Client: The target is a DUF2283 domain-containing protein from an Acidimicrobiia bacterium: MIFSYDYDADALYIEITDSPVARTRQFDEGTMVDLDESGEVVGIEVLRPARAWPLKVIRASYELPDGDARILDSLWAQDPPRPYPFTRPPAFVS

The starting antibody Fv is: VH: EVQLVESGGGLVQPGGSLRLSCAASGFTFSSFYMVWVRQAPGKGLEWVAFITNFGGDTYYADTMKGRFTISRDNSKNTLYLQMNSLRAEDTAVYYCTRTHHYFSNFDVWGQGTLVTVSS VL: DIQMTQSPSSLSASVGDRVTITCSASSSINFLYWYQQKPGKSPKPWIYRRSNLESGVPSRFSGSGSGTDFTLTISSLQPEDFATYYCQHSGYTPWTFGQGTKVEIK

Computed backbone of the complex, before any changes:
């Protein structure tokens, strides 16, 4: 599982597999799931990932690898998520 | 069949304006982000502008900022590019293309519409 | 901005030759795509996410690489492979393309 984050756009991609995307399903405004030809999850795009985005609904809709699912649950199981790795450092800290 | 058809290209003088349109069909337009890419004669591809599926976010290449405006009308399945203060270096074929999201490729392209900026 | 540099800018090869096109990014990227463009036509998606062939792309094409250095390889060049090939990254605005590599058949 690979995370890619653009601080300027506050956009996160969670890459589960390297397979070609056959279709994409939108779960809300800013949450999208990429699926391969067999219907398996390729990745999840999340705009503003600090918000409450529908990870639980996605987990109910699609099987994720157990290790990946465990990591995602640990990051976004709480409100707010903990630990949260995708925040811009505070300006007064730099 | 998924299709994008550009229109509105033509000959215009420097400093002039044009509005390009892109008619989308064969897919749920409001589920896709939309993109303009241009190609000057004999040159490579250059990204111009990007708009999210409901228009909440827009992005522009630096050379187009303040001159070009991307917009969409989801009720008409149409993407637009308003081009103002046109320059000779804006001469290109303008392609409408779509993407599933921010980190995806541009998977469907129109045939392009030619914009010529010349005295 | 992430700049994409392709090499070579053009090449000529014979049918059956192995052809390699390189694409270098100015900083590390995870999302690299390839397009094929034939003269007078719009670009077509060709290789998805570094190494995955798009539907209908012949198996003689392959993509590889990670970080900053990526390749598109044609194992046995065919007459229909005459085209210009572009690499492109997504994310980390602006979206940029390589300058293209023109492949000509002798």
């Amino acid at each position: 599982m690979i995370f890619s984050y653009d601080y300027d756009a506050d956009a996160l991609y969670i890459e589960i597999t390297d397979s070609p995307v056959a279709r994409t399903r939108q779960f809300d405004e800013g949450t999208m799931v990429d699926l391969d030809e067999s219907g398996e999850v390729v990745g999840i795009e999340v705009l503003r990932p600090a918000r409450a985005w529908p990870l639980k609904v996605i987990r109910a809709s699609y099987e994720l690898p157990d290790g990946d699912a465990r990591i995602l649950d640990s990051l976004w199981a709480q409100d707010p998520p903990r630990p949260y790795p995708f925040t811009r450092p505070p300006a007064f800290v730099s | 069949e998924v299709q994008l058809v550009e229109s509105g290209g033509g000959l215009v003088q420097p400093g002039g304006s044009l509005r390009l349109s892109c008619a989308a069909s064969g897919f749920t337009f409001s589920s896709f982000y939309m993109v303009w890419v241009r190609q000057a004669p004999g040159k490579g591809l250059e990204w111009v502008a990007f708009i999210t599926n409901f228009g909440g976010d827009t992005y522009y290449a630096d050379t187009m900022k303040g001159r070009f405006t991307i917009s969409r009308d989801n009720s008409k399945n149409t993407l637009y590019l308003q081009m103002n203060s046109l320059r000779a270096e804006d001469t290109a074929v303008y392609y409408c293309t779509r993407t599933h999201h921010y980190f995806s490729n541009f998977d469907v392209w129109g045939q392009g519409t030619l914009v010529t900026v010349s005295s | 901005d992430i700049q994409m540099t392709q090499s070579p800018s053009s090449l000529s090869a014979s049918v059956g030759d192995r052809v390699t096109i390189t694409c270098s990014a100015s900083s590390s990227i995870n999302f690299l795509y390839w397009y094929q463009q034939k003269p007078g036509k719009s670009p077509k998606p060709w290789i998805y996410r570094r190494s995955n062939l798009e539907s209908g792309v012949p198996s003689r094409f392959s993509g590889s690489g990670s970080g900053t250095d990526f390749t598109l390889t044609i194992s046995s060049l065919q007459p229909e492979d005459f085209a210009t090939y572009y690499c492109q990254h997504s994310g980390y605005t602006p979206w940029t393309f390589g300058q293209g590599t023109k492949v000509e058949i002798k």

Consultant: All structures and binding effects here are predictions that still need testing by experiment.

Client: I number each chain sequentially, marking heavy and light residues H: and L: and leaving target residues unprefixed. What do H:S31G, H:F103Y and L:N52D do?

Consultant: They are predicted to be tolerated, without gain, so the start remains the baseline. H:Y103 still lies against A11, L12 and Y13 and adds a hydrogen bond to the A11 backbone. L:D52 loses the bond to the D18 backbone, and H:G31 gives up a faint contact with Q26. Gains and losses may cancel.

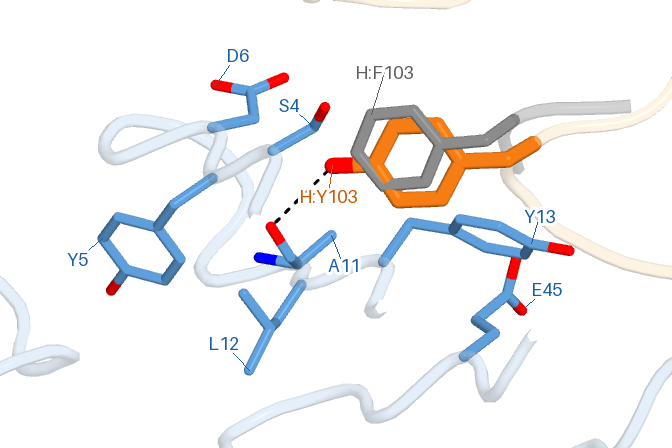
H:F103Y near A11, L12 and Y13, with the old side chain gray, the new one orange and target residues blue. Here and below, any dashes link polar atoms that lie close in one sampled model; only those that persist from model to model count as bonds in the text.

Client: What about H:Y33T with H:H100Y?

Consultant: The modelled interaction gets much weaker. H:Y33 rests against M32, whereas the short threonine makes no lasting contact. H:Y100 still meets T24 but lacks histidine's hydrogen bond to it. Either loss could be responsible.

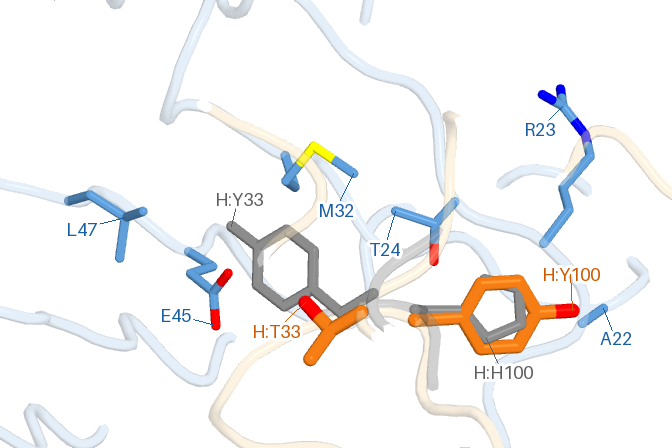
H:H100Y and H:Y33T with T24, M32 and L47.

Client: How do H:Y59R and L:R50H fare?

Consultant: They are predicted to be very damaging. H:R59 turns a marginal contact with A9 into closer packing and forms a salt bridge with D6, but L:H50 abandons the bridges to E15 and D18. H:H101 and H:Y102 also lose hydrogen bonds to E45 and D6, respectively. The new charge pair apparently cannot repay these losses.

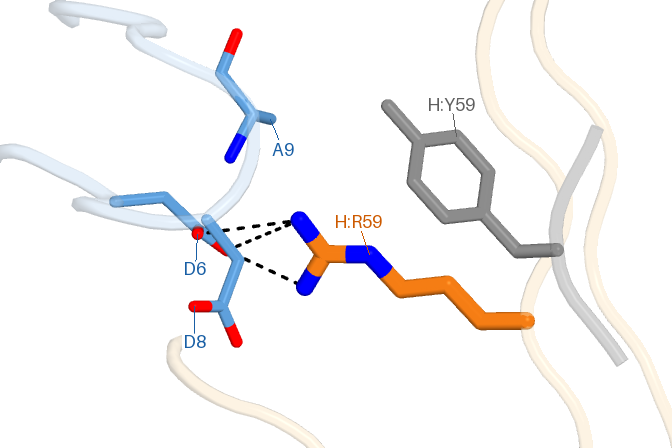
H:Y59R beside D6, D8 and A9.

Client: And H:H100V with L:N52H?

Consultant: This pair is expected to enhance affinity and becomes the baseline. H:V100 sits against T24 without the old hydrogen bond, plausibly suiting threonine's methyl group. L:H52 preserves the D18 backbone bond and P20 contact while also reaching S19. The gain, which could come from either mutation, survives L:R49 letting go of Y13 and D34.

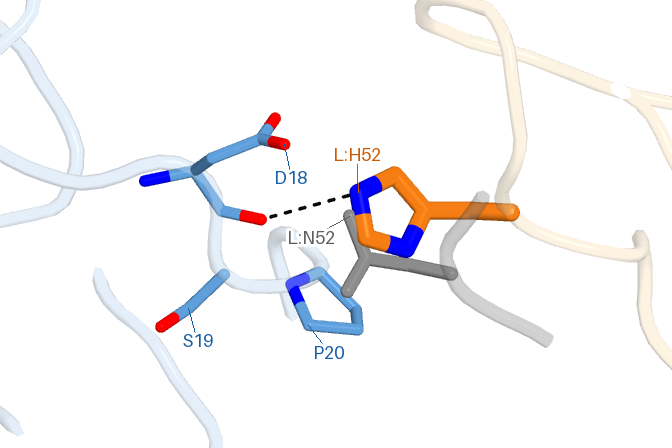
L:N52H alongside D18, S19 and P20.

Client: What happens with H:N53Y and L:R49Y?

Consultant: The design is less likely to bind, by the model. H:Y53 exchanges a glancing contact with Q26 for packing against M32. However, neutral L:Y49 cannot keep arginine's salt bridge to E15, and L:R50 loses its bridge to D18. This acidic patch seems to prefer positive partners.

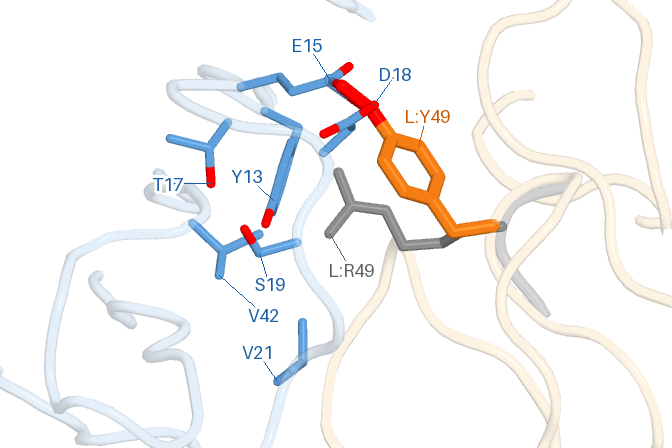
L:R49Y near Y13, E15 and D18.

Client: Suppose the step is H:V100K, H:Y102I and L:H52N?

Consultant: That is expected to reduce affinity sharply. H:I102 retains its backbone bond to E45 but loses tyrosine's hydrogen bond to D6 and its packing across D6, A9 and A11. H:K100 only grazes T24, and L:N52 drops S19. Lost packing is a likely cause, though no mutation is isolated.

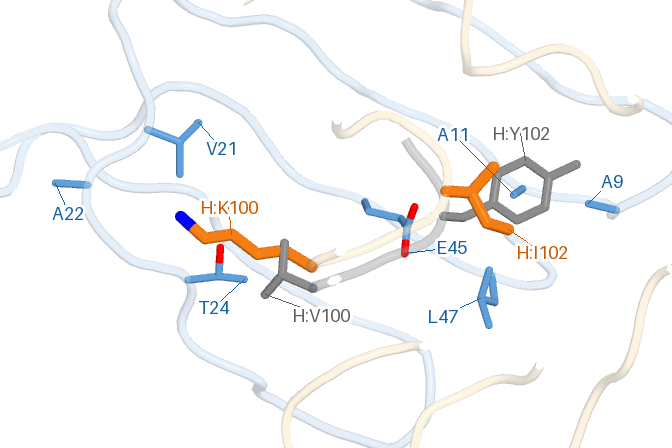
H:Y102I and H:V100K with A9, A11, T24 and E45.

Client: How about H:V100I, L:N30Y and L:Y48F?

Consultant: Together they are predicted to be damaging. H:I100 still contacts T24, and L:Y30 trades a hydrogen bond to S4 for one to E15, also touching I2. Lacking a hydroxyl, framework residue L:F48 loses the bond to the V21 backbone, and it leaves P20. L:R50 also loses its E15 bridge, perhaps through competition with L:Y30.

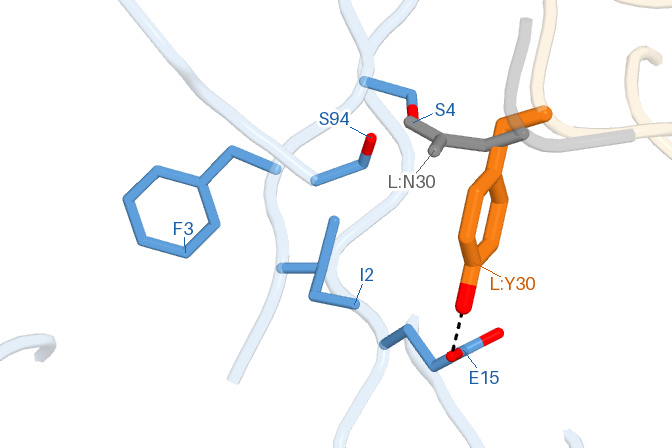
L:N30Y among I2, S4 and E15.

Client: What do H:N53Q and H:V100L give?

Consultant: The modelled interaction gets weaker. H:Q53 stays peripheral and H:L100 meets T24 as valine does, so their own contacts explain little. H:H101 slips from Y13 and H:F103 from S4, suggesting that the larger leucine may nudge their loop, CDR-H3.

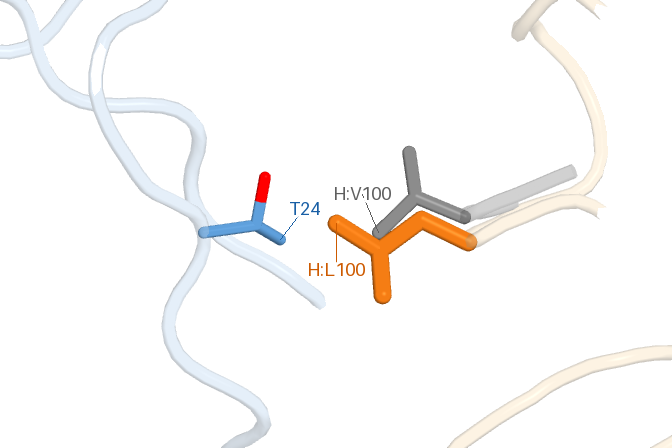
H:V100L next to T24.

Client: And H:F54Y with L:F31Y?

Consultant: By the model, binding is about equally likely, and the baseline stands. Either ring at H:54 lies against E29. L:Y31 keeps Y13 and adds a hydrogen bond to E15, which may merely replace bonds those groups make with water.

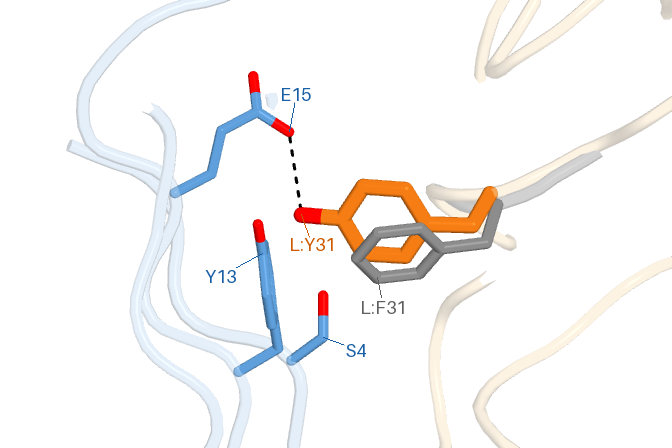
L:F31Y with S4, Y13 and E15.

Client: What if L:F31Y comes with H:Y59F instead?

Consultant: This is also predicted to be tolerated, and is not carried forward. L:Y31 again bonds to E15 without a net benefit. H:F59 covers A9 as tyrosine does, so that hydroxyl looks dispensable here.

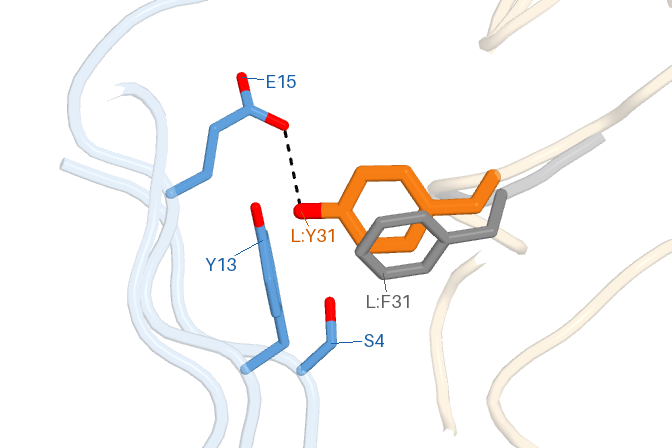
L:F31Y near S4, Y13 and E15.

Client: What is the effect of H:F54N and H:Y102F?

Consultant: Expected affinity hardly changes, so the baseline stays. H:N54 replaces packing against E29 with a hydrogen bond. H:F102 loses the hydrogen bond to D6 but still lies across D6, A9 and A11, suggesting that the ring matters more than its hydroxyl.

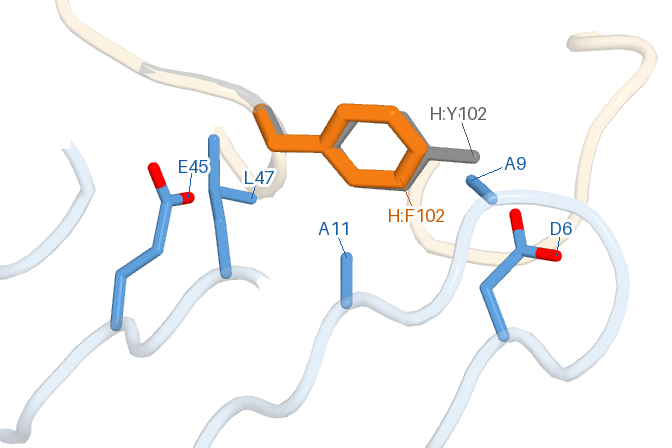
H:Y102F beside D6, A9 and A11.

Client: And H:Y102F combined with H:V100Q and L:T93Y?

Consultant: This combination is expected to reduce affinity. H:Q100 keeps contact with T24, but H:F102 and L:Y93 both surrender side-chain hydrogen bonds to D6. H:F103 also loses its backbone bond and packing with E45. A less well seated CDR-H3 may be the cost.

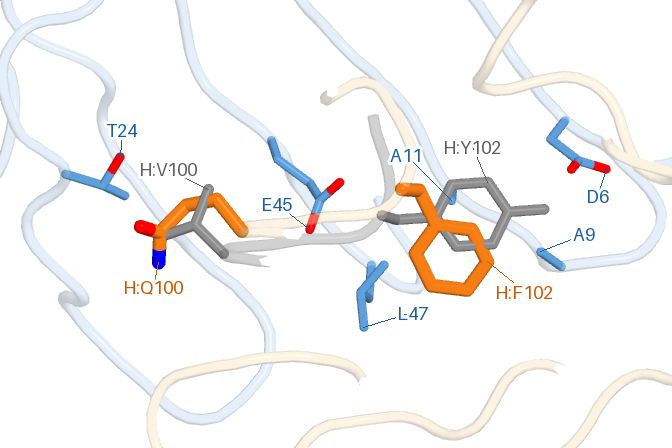
H:Y102F and H:V100Q with D6, A11, T24 and E45.

Client: How does H:Y33L with L:H52R compare?

Consultant: It is far less likely to bind, by the model. H:L33 loses M32, as threonine does there, hinting that this position needs a ring. L:R52 leaves S19 and gains a salt bridge to D18 while L:R50 loses its own, so the added charge may only displace an existing partner.

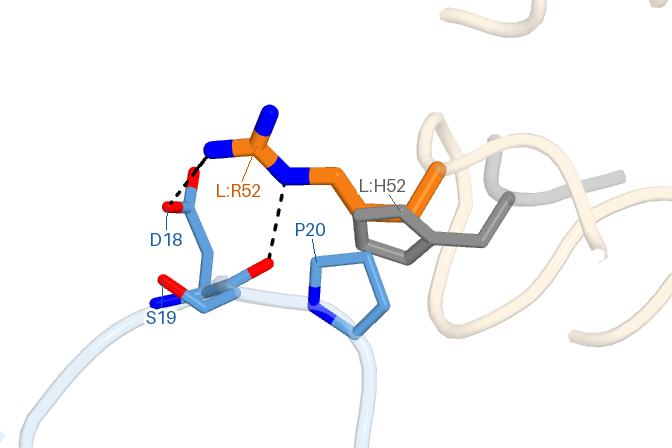
L:H52R near D18, S19 and P20.

Client: What about H:Y102R, H:F103L and L:G91L?

Consultant: The modelled interaction weakens. H:R102 forms a salt bridge with D6 but leaves A9, and L:L91 reaches S4 where glycine only skims Y5 and D6. H:L103 keeps Y13 and the backbone bond to E45, yet no longer covers S4, A11 or L12. Broad aromatic packing over these strands is probably worth more than the additions.

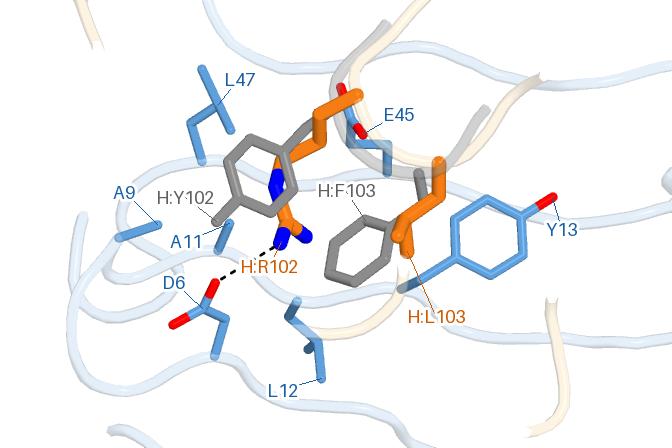
H:Y102R and H:F103L with D6, A11, L12 and Y13.

Client: What comes of L:E54A, L:Y92Q and L:T93Y?

Consultant: They are predicted to be advantageous, and all join the baseline. L:Y93 loses threonine's side-chain bond to D6, keeps the backbone bond and gains packing against D8. L:Q92 touches D6 more lightly than tyrosine. Neither residue at L:54 holds the target, though removing a negative charge could help near an acidic surface. The contacts alone do not explain the gain.

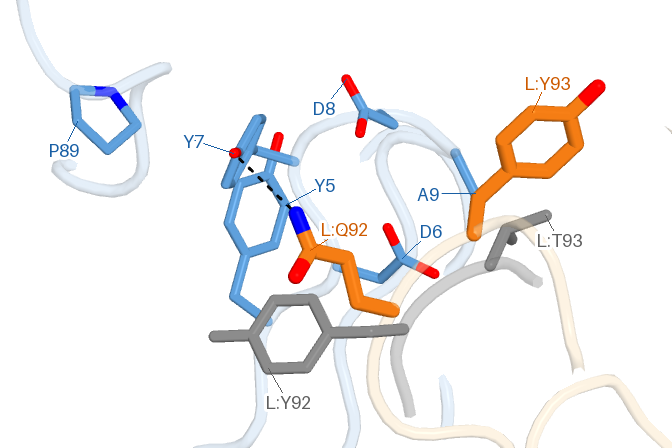
L:T93Y and L:Y92Q along D6, Y7 and D8.

Client: And H:Y102P, L:G91S and L:P94S?

Consultant: These are predicted to be severely damaging. The antibody cannot be placed reliably on the target, so new contacts are unknown. In the baseline, L:G91 and L:P94 make little or no contact, while H:Y102 bonds to D6 and, through its backbone, to E45. Proline has neither an aromatic ring nor a backbone NH, making it the likeliest cause.

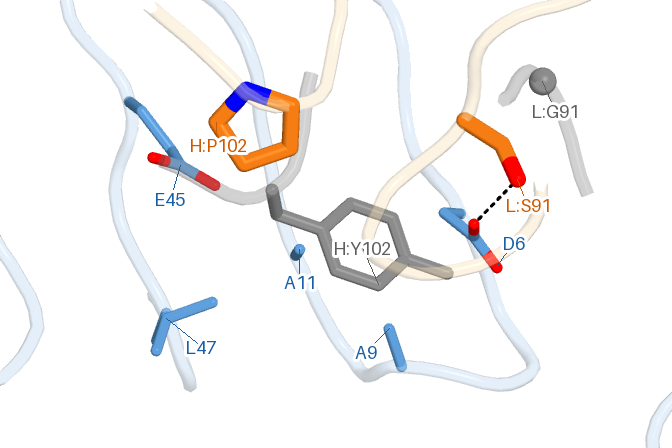
H:Y102P and L:G91S, shown with D6, A11 and E45.

Client: How do H:H101W and L:R49H turn out?

Consultant: They are expected to reduce affinity greatly, and again no dependable binding arrangement emerges. In the baseline, H:H101 hydrogen-bonds to D34 and E45, and L:R49 forms salt bridges with E15 and D18. Tryptophan may be too bulky for the former site, and mostly neutral histidine a poor substitute at the latter.

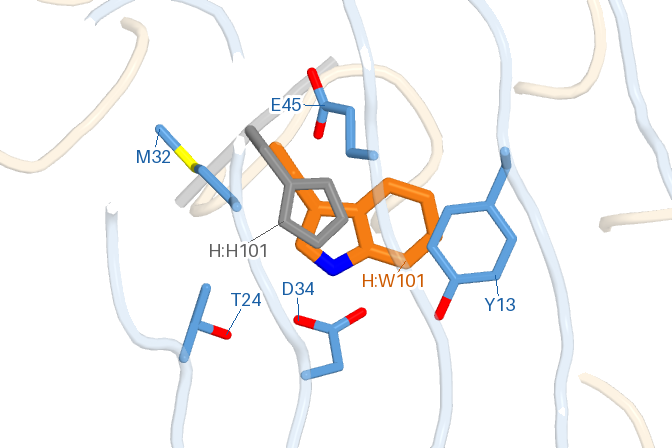
H:H101W with M32, D34 and E45.

Client: What about H:Y33F with L:F31M?

Consultant: The modelled interaction gets stronger, and both are kept. H:F33 stays against L47 while giving up M32 and a hydrogen bond to the G30 backbone. L:M31 keeps Y13 but leaves S4, which H:F103 now contacts, and L:Q92 settles against D6. Flexible methionine may give its neighbors room, but the mutations' effects cannot be separated.

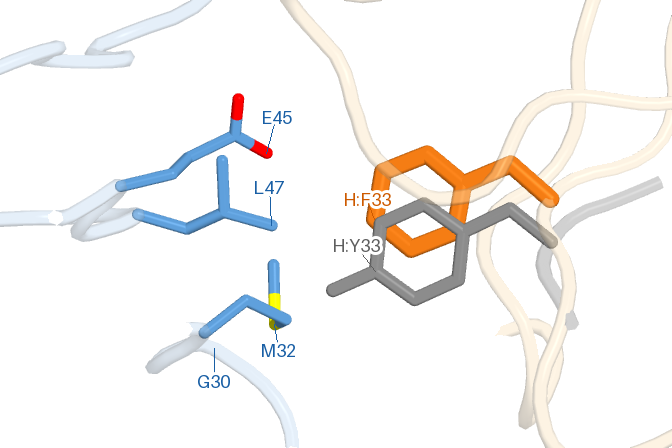
H:Y33F near G30, M32 and L47.

Client: Which design is best overall?

Consultant: This baseline, which the model finds far more likely to bind than the start, with a confidently predicted interface. It carries H:Y33F, H:H100V, L:F31M, L:N52H, L:E54A, L:Y92Q and L:T93Y.

Its sequence is: VH: EVQLVESGGGLVQPGGSLRLSCAASGFTFSSFFMVWVRQAPGKGLEWVAFITNFGGDTYYADTMKGRFTISRDNSKNTLYLQMNSLRAEDTAVYYCTRTVHYFSNFDVWGQGTLVTVSS VL: DIQMTQSPSSLSASVGDRVTITCSASSSINMLYWYQQKPGKSPKPWIYRRSHLASGVPSRFSGSGSGTDFTLTISSLQPEDFATYYCQHSGQYPWTFGQGTKVEIK

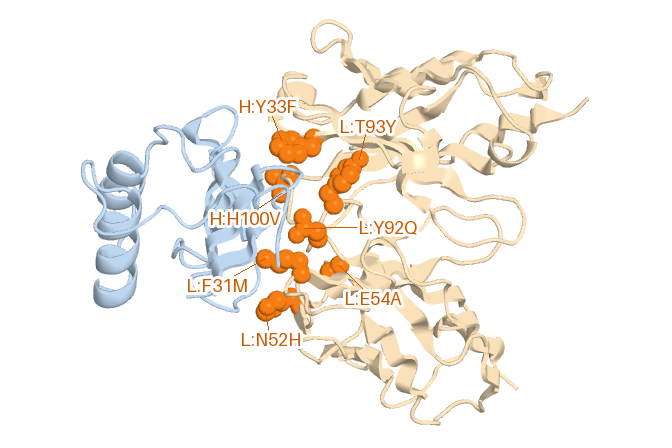
The final complex, with the target pale blue, the antibody pale orange and side chains that differ from the start as orange spheres.

Client: What does this target want from a binder?

Consultant: The predictions favor a CDR-H3 fitted closely to the target's strands: compact valine at H:100 against T24, histidine at H:101 bonding to D34 and E45, and aromatic rings at H:102 and H:103 spanning A9, A11 and Y13, with backbone bonds to E45. They also favor a ring at H:33.

On the light chain, they favor arginines at L:49 and L:50 facing E15 and D18, histidine at L:52 along D18 to P20, and the hydrogen bonds from L:N30 to S4 and L:Y48 to the V21 backbone. The best design also places L:M31 against Y13, and L:Q92 and L:Y93 along D6 to D8.

Since the mutations come in groups, each preference is an inference. With that caution, the predictions argue against nonaromatic residues at H:33, H:102 or H:103, anything larger than valine at H:100, tryptophan at H:101, and gaining a salt bridge at the expense of established contacts.